# Nanobody substitutions against RsfS

The target is ribosomal silencing factor RsfS from Chlamydiota.

Target sequence: MSNRDLNYLNLIAQAIFDKKGYNILALDVRGLSSITDYVVIAEGSVDRHVMALARCIEEELRKRDLKPLYREGGKVGDWVVLDYGFVMVHLFQPGVREKYCLEELWQEAKIVDLSIQV

Starting nanobody (numbered sequentially, as is the target): QVQLVESGGGSVQAGGSLRLSCAASGNVRLIWTYGWFRQAPGKEREGVAALNRLFDKAYYADSVKGRFTVSLDNAKNTVYLQMNSLKPEDTALYYCAAERLPGYIGVDDPDKYSYWGQGTQVTVSA

In silico complex, binder last:
């Protein structure tokens, strides 16, 4: 994993944490996935909170001239995806995360050690 | 918005082979899992095979293991089901399905799939 990739993952995680997002997890899926290199998963408490997390991420990455290739689900806010190519960010309300058994994904992927300033 | 279009169905004698295709369009980078399901007349829809893009893992129903192979062409966003050693009991309408939310990997529950094609008929004669 390059230092540049890790810096972006930490930036994403910090934006989520600063806006009170929780259960933040980053997964290294290189060699496991054909669609991306990294996945960041986090939760917001309600639809408006999930949408706010997504916007904070977009604003921080825009400062580094990085725009998503795709974004999805932002109008409803129960599940939002920001696809930057090398990383896909998934933001959920709690019930959605549990419904789809996300722990099975984690069992096969390597967890990235994030550096969040508390 | 994901659209799925199946093709490649037809009639074949027992012991023969067919290759089904499922072309995906729309927001396809958000698809985590593709599934193949089938429904024979008077029966419930059952899972056949699934492919999880995150782990490049394939899952198969016991009744088709060793005979069917699921694969993905990422450049064409097309999922294939290679069906070999076909039997009359494989006769069914075959559906392609997709799910963009993470977490589900399997063939056991069609209700976990959000997007469905219209189906392609496979008929295997004795």
């Amino acid at each position: 994993m390059s230092n540049r990739d890790l810096n972006y993952l930490n930036l994403i995680a910090q934006a989520i944490f600063d806006k009170k997002g929780y259960n933040i997890l980053a997964l290294d899926v290189r060699g496991l996935s054909s669609i991306t290199d990294y996945v960041v998963i986090a939760e917001g408490s309600v639809d408006r909170h999930v949408m706010a997390l997504a916007r904070c991420i977009e604003e921080e990455l825009r400062k580094r001239d990085l725009k998503p290739l795709y974004r999805e689900g932002g109008k409803v806010g129960d599940w939002v995806v920001l696809d930057y190519g090398f990383v896909m960010v998934h933001l959920f309300q709690p019930g959605v995360r549990e419904k789809y058994c996300l722990e099975e994904l984690w069992q096969e992927a390597k967890i990235v050690d994030l550096s969040i300033q508390v | 918005q994901v659209q799925l279009v199946e093709s490649g169905g037809g009639s074949v004698q027992a012991g023969g082979s067919l290759r089904l295709s499922c072309a995906a369009s729309g927001n396809v980078r958000l698809i985590w899992t593709y599934g193949w399901f089938r429904q024979a007349p008077g029966k419930e829809r059952e899972g056949v095979a699934a492919l999880n893009r995150l782990f490049d893992k394939a899952y198969y129903a016991d009744s088709v293991k060793g005979r069917f192979t699921v694969s993905l062409d990422n450049a064409k966003n097309t999922v294939y089901l290679q069906m070999n050693s076909l039997k009359p009991e494989d006769t069914a309408l075959y559906y392609c399905a997709a799910e963009r939310l993470p977490g589900y990997i399997g063939v056991d529950d069609p209700d976990k799939y959000s997007y469905w094609g219209q189906g392609t008929q496979v008929t295997v004669s004795a």

All structures and outcomes here are computed predictions, and none has been confirmed by experiment.

## Candidate 1

Problem: The starting nanobody is the first template. Its CDR1 residue R29 forms a salt bridge with target D83, hydrogen-bonds to the backbone of target I35 and G85, and rests against target Y70. K57 (CDR2), Y104 and I105 (CDR3) make little or no contact. Any binding penalty from R29H/K57N/Y104W/I105H?

Solution: Yes, a predicted penalty. The candidate cannot be placed confidently on the target. Histidine, shorter and mostly neutral, probably cannot reproduce arginine's bonds, though the other substitutions may contribute.

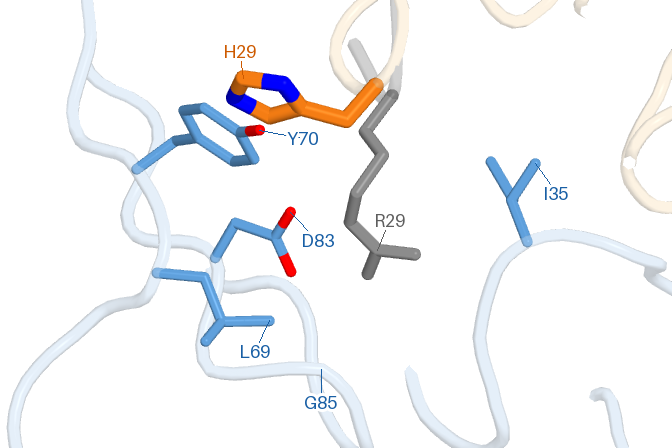
R29H overlaid on the template's pose near target I35, D83 and G85, with the old side chain gray, the new one orange and target residues blue. Throughout, dashed lines are the polar contacts of just the one model drawn; only those that persist from model to model count as bonds in the text.

## Candidate 2

Problem: Consider N27R/R29G/R53M/L101V. Besides R29, it replaces N27 (CDR1), which grazes target Y70, R53 (CDR2), which grazes target S34 and I35, and L101 (CDR3), which lacks a steady contact. Does it raise, lower or preserve binding?

Solution: It lowers predicted binding, and the pose is uncertain. Losing the R29 side chain is a plausible cause.

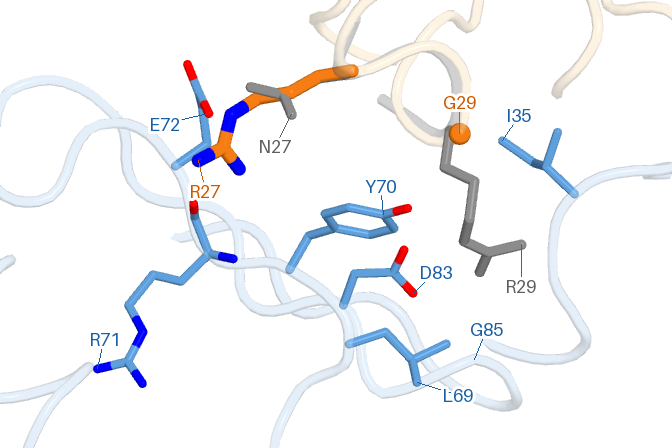
R29G/N27R overlaid on the template's pose near target Y70 and D83.

## Candidate 3

Problem: In CDR2, L54 lightly touches target L32, S33, V39 and L105. Tell me what L54F does to affinity.

Solution: It leaves predicted affinity about unchanged, so the template stays. F54 settles against target I35, and binder L30 against target D83, without evident benefit.

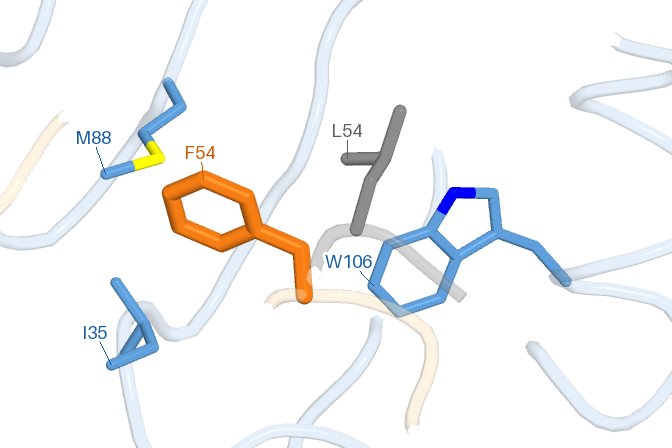
L54F near target I35, M88 and W106, with the template overlaid on the new pose.

## Candidate 4

Problem: Binder R29 and R100 (CDR3) form salt bridges with target D83 and E72, respectively, while N27 and L54 make only glancing contact. Could you check whether N27R/R29G/L54G/R100N gives the target a stronger partner?

Solution: No, a weaker one is predicted, with no reliable pose. Removing both arginines likely costs the charge pairing with these acidic residues.

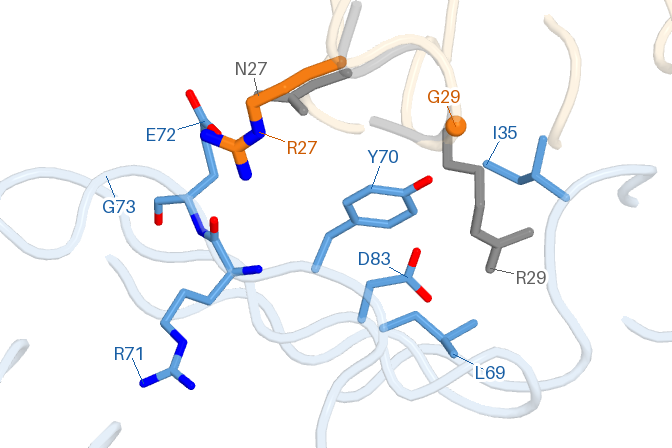
R29G/N27R overlaid on the template's pose near target Y70, E72 and D83.

## Candidate 5

Problem: In CDR3, P102 just brushes target W79. Does P102Y do anything to binding at all?

Solution: Yes, it weakens modelled binding and leaves the placement uncertain. So faint a contact hardly explains this. Tyrosine may be too bulky here, or may reshape the loop.

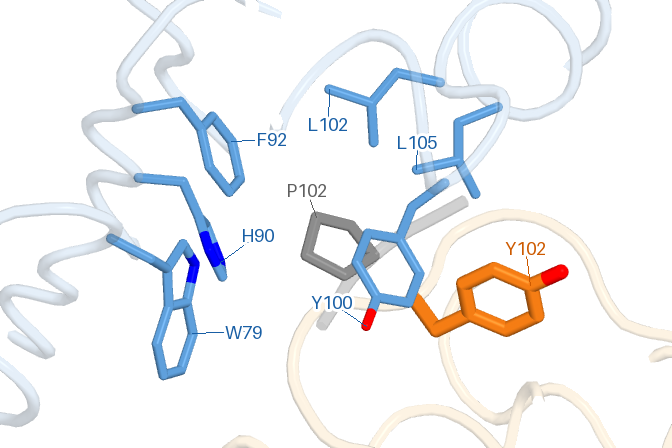
P102Y overlaid on the template's pose near target W79, H90 and Y100.

## Candidate 6

Problem: L30 (CDR1) lies against target E72, and F55 (CDR2) against target L105. Binder L101 and P102 contribute little contact. Any binding penalty from L30S/F55G/L101I/P102G?

Solution: Yes, a computed penalty, and no dependable pose emerges. Smaller residues at 30 and 55 offer less packing surface, and two new glycines may loosen the loops.

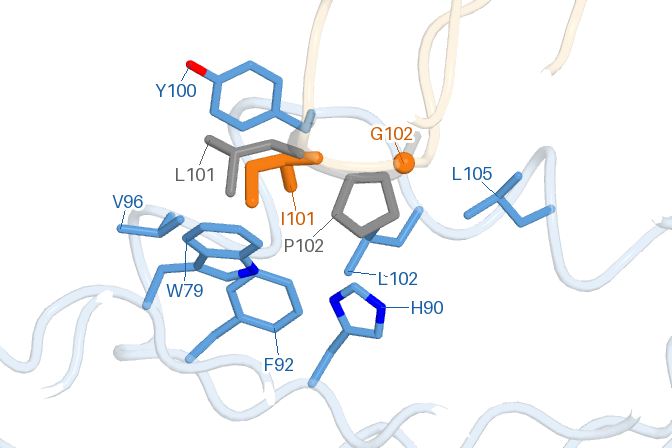
L101I/P102G overlaid on the template's pose near target W79, H90 and F92.

## Candidate 7

Problem: Consider N27R/P102W, which replaces residues that only skim target Y70 and W79, respectively. Does it raise, lower or preserve binding?

Solution: It lowers expected binding, and the pose is unresolved. The result echoes P102Y, suggesting that large rings suit position 102 poorly, although N27R may share the blame.

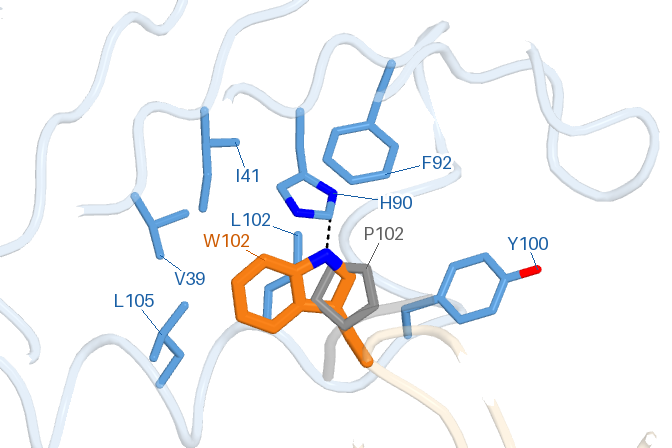
P102W near target H90, F92, Y100 and L102.

## Candidate 8

Problem: Binder F55 rests against target L105, while D56 (CDR2), P102 and Y104 graze target S34, W79 and Y100, respectively. Tell me what F55K/D56V/P102M/Y104W does to affinity.

Solution: It lowers predicted affinity, with no trustworthy placement. A charged lysine facing a hydrophobic leucine is one possible cause among several.

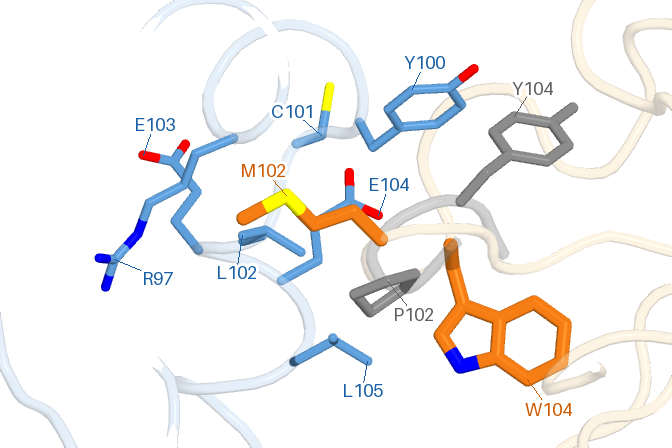
P102M/Y104W overlaid on the template's pose near target Y100, L102 and L105.

## Candidate 9

Problem: Binder D56 and G103 (CDR3) scarcely reach target S34 and Y100, respectively. Could you check whether D56Y/G103W makes a stronger partner than the template?

Solution: No, it is modelled as weaker, and its pose is uncertain. The old contacts offer no explanation, though two large rings may be hard to accommodate.

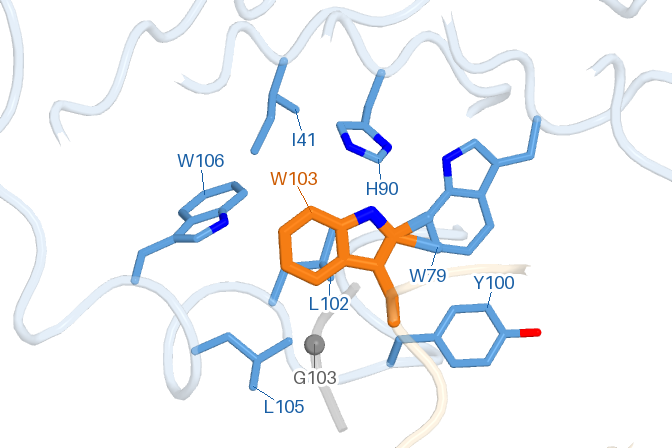
G103W near target W79, Y100, L102 and W106.

## Candidate 10

Problem: Binder G103 makes only faint contact with target Y100. Does G103P do anything to binding at all?

Solution: Not really, it is predicted to be neutral, and the template stays. Proline keeps the same faint contact, so the loop seems to tolerate stiffening without profiting from it.

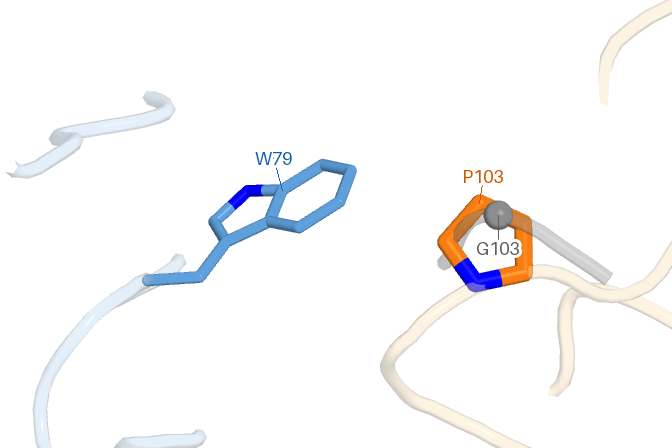
G103P near target W79, with the template overlaid on the new pose.

## Candidate 11

Problem: In CDR3, L101 has no consistent partner on the target. Any binding penalty from L101F?

Solution: None; it is a predicted bonus, and this candidate becomes the template. F101 presses against target strand residues V81 and H90, probably because its broad ring reaches surface that leucine misses. Binder L54 and I105 also gain packing against target V39 and L105, respectively.

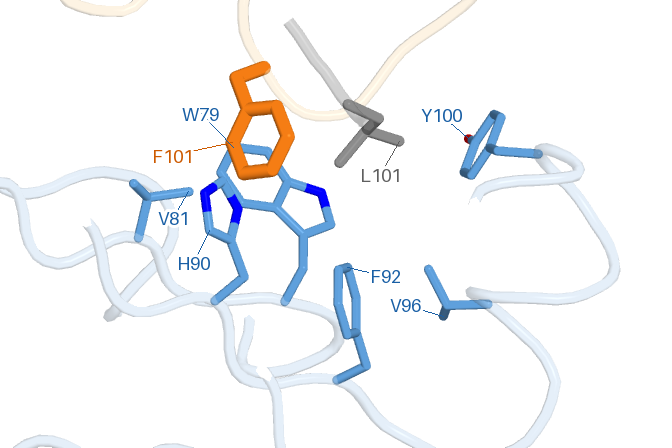
L101F near target W79, V81 and H90.

## Candidate 12

Problem: Consider L30F/N52D/R53P/F55L. In the new template, L30 contacts target Y70 and E72. In CDR2, N52 meets target L105, R53 meets target I35, and F55 meets target V29, L105 and W106. Is binding raised, lowered or preserved?

Solution: Predicted binding falls sharply, with no reliable pose. Aspartate may put a charge against hydrophobic surface, and proline may distort CDR2, but neither is tested alone.

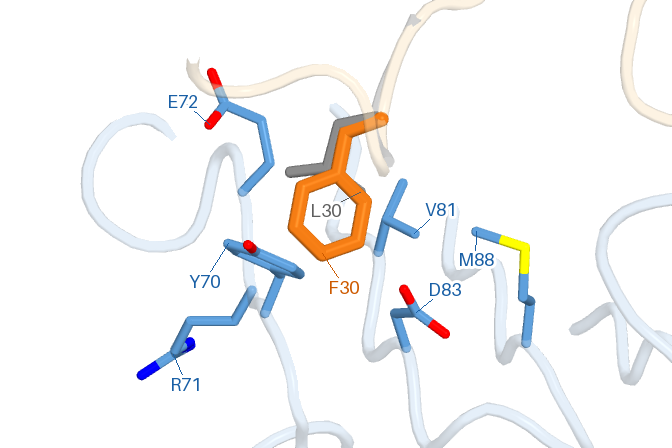
L30F overlaid on the template's pose near target Y70, E72 and V81.

## Candidate 13

Problem: Binder L30 contacts target Y70 and E72. L54 lies against target I35 and V39, its backbone bonding to target S33. Binder D56 hydrogen-bonds to target S34, and G103 grazes target Y100. Tell me what L30P/L54Y/D56Q/G103L does to affinity.

Solution: It raises predicted affinity, and all four substitutions enter the template. Y54 keeps the backbone bond, nestles among target I35, M88, H90 and W106, and hydrogen-bonds to that histidine. Q56 bonds to target S34 and lies along target L32 and S33. L103 reaches target W79, Y100 and L102, while P30 retains target Y70. Binder W32 (CDR1) trades target L102 and L105 for I35 and M88. Fuller hydrophobic packing probably helps, but no single substitution can take the credit.

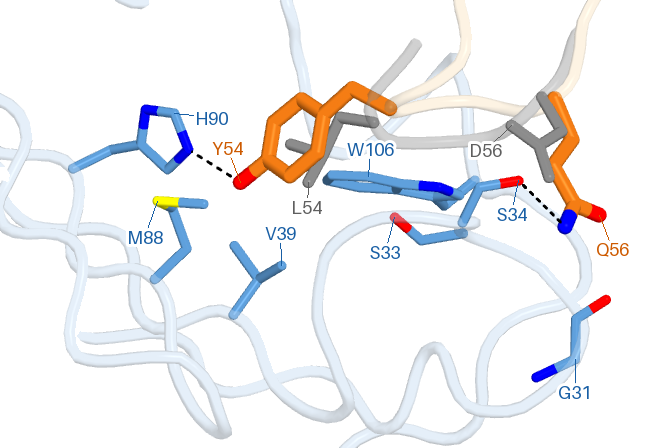
L54Y/D56Q near target S33, S34, M88, H90 and W106.

## Candidate 14

Problem: Binder F55 now contacts target L102, L105 and W106, and P102 rests against target W79. Could you check whether F55L/P102A gives the target a stronger partner?

Solution: Yes, a far stronger one is predicted, and it becomes the template. L55 keeps target L105 and W106, while A102 has no steady contact. The contacts do not explain the gain; smaller side chains may relieve crowding. F55L also appears in the much weaker candidate 12, so the accompanying residues seem to matter.

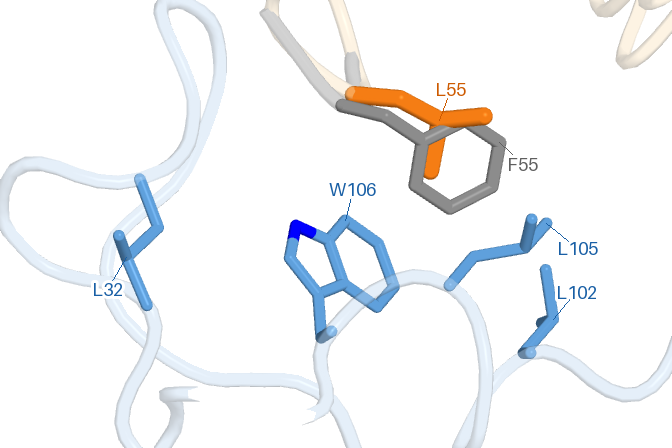
F55L near target L32, L102, L105 and W106.

## Candidate 15

Problem: Binder R29 still pairs with target D83 and bonds to the target backbone, while lying against target L69 and Y70. R100 pairs with target E72. Does R29M/R100S do anything to binding at all?

Solution: Yes, it greatly weakens computed binding. M29 retains only target Y70, and S100 has no lasting contact. Neutral side chains cannot form salt bridges, so at least one arginine appears important, consistent with candidate 4.

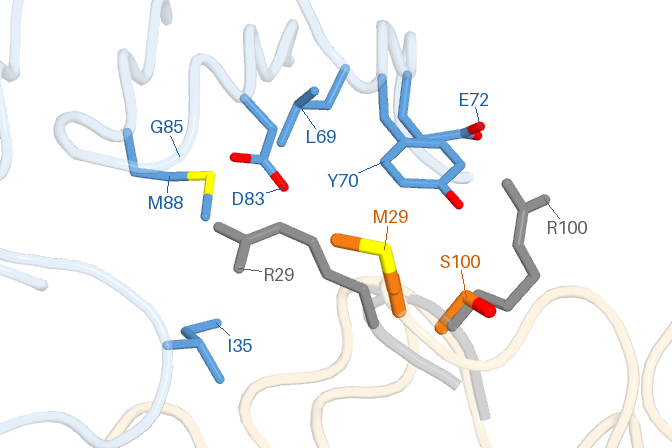
R29M/R100S near target Y70, E72 and D83.

## Candidate 16

Problem: Binder Q56 lies along target L32 and S33 and hydrogen-bonds to target S34. A58 (CDR2) has no steady contact. Any binding penalty from Q56D/A58T?

Solution: None is predicted, and no bonus either, so the template stays. D56 only skims that target loop, T58 remains uninvolved, and binder R53 loses a backbone bond to target S34. These contacts appear dispensable.

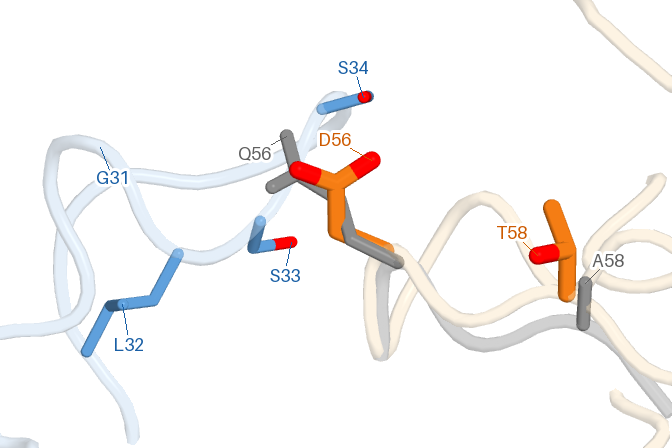
Q56D/A58T near target G31, L32, S33 and S34.

## Candidate 17

Problem: Consider F101Y. In the current template, F101 lies against target Y70 and E72. Does the added hydroxyl raise, lower or preserve binding?

Solution: It lowers predicted binding. Y101 keeps target E72 but loses target Y70, and new contacts from binder Y104 to target Y100 and L105 do not compensate. The hydroxyl may be costly to bury or may displace the ring.

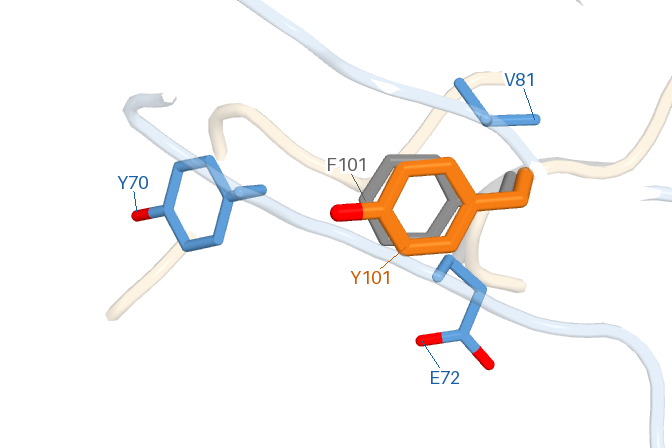
F101Y near target Y70, E72 and V81.

## Candidate 18

Problem: Binder Y54 sits among target I35, V39, M88, H90 and W106, bonding to the histidine. L55 meets target L105 and W106, Q56 meets target L32 to S34, and L103 meets target W79, Y100 and L102. Tell me what Y54L/L55F/Q56D/L103G, which restores four starting residues, does to affinity.

Solution: It lowers predicted affinity greatly. L54 retains only target S33 and I35, F55 shifts to target L32, L105 and E108, and D56 hardly makes contact. G103 offers just a backbone bond to target Y100. Since Q56D is tolerated in candidate 16, the loss probably arises among positions 54, 55 and 103.

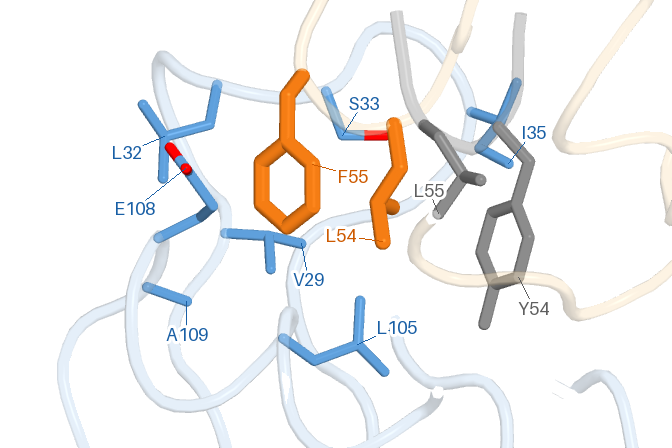
Y54L/L55F near target L32, S33, I35, L105 and E108.

## What the predictions favor

Candidate 14 is the best design overall, with a confidently modelled interface and far better predicted binding than the starting nanobody. It carries L30P/L54Y/F55L/D56Q/L101F/P102A/G103L.

Final sequence: QVQLVESGGGSVQAGGSLRLSCAASGNVRPIWTYGWFRQAPGKEREGVAALNRYLQKAYYADSVKGRFTVSLDNAKNTVYLQMNSLKPEDTALYYCAAERFALYIGVDDPDKYSYWGQGTQVTVSA

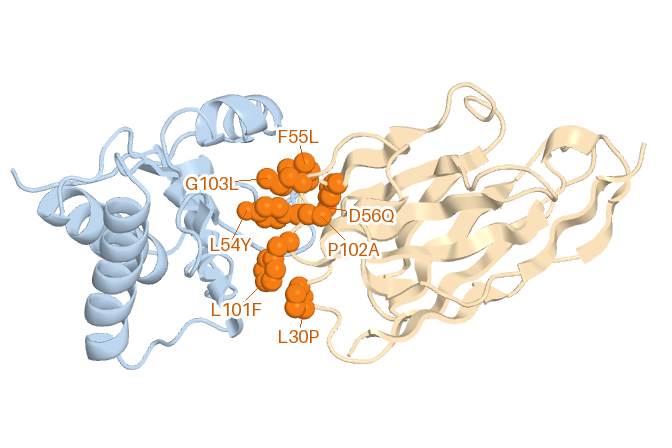
The final complex, with the target pale blue, the binder pale orange and side chains that differ from the start as orange spheres.

The predictions favor arginines at binder positions 29 and 100, paired with D83 and E72 on the target's strands. Every candidate that replaces R29 fares worse, although it is never replaced alone.

They also favor hydrophobic side chains of fitting size. Binder W32, never varied, and Y54 cover the surface around target I35, M88 and H90, with the tyrosine adding a hydrogen bond. Leucine at 55 meets target L105 and W106, and leucine at 103 meets target W79, Y100 and L102. Support for 54, 55 and 103 comes from grouped substitutions, whereas phenylalanine at 101 outperforms both leucine and tyrosine in single changes. Position 56 appears to accept glutamine or aspartate.

The predictions argue against removing the arginines, adding a hydroxyl to F101 or placing a large aromatic residue at 102. Less certainly, they disfavor a charge at 52 or 55, facing target L105.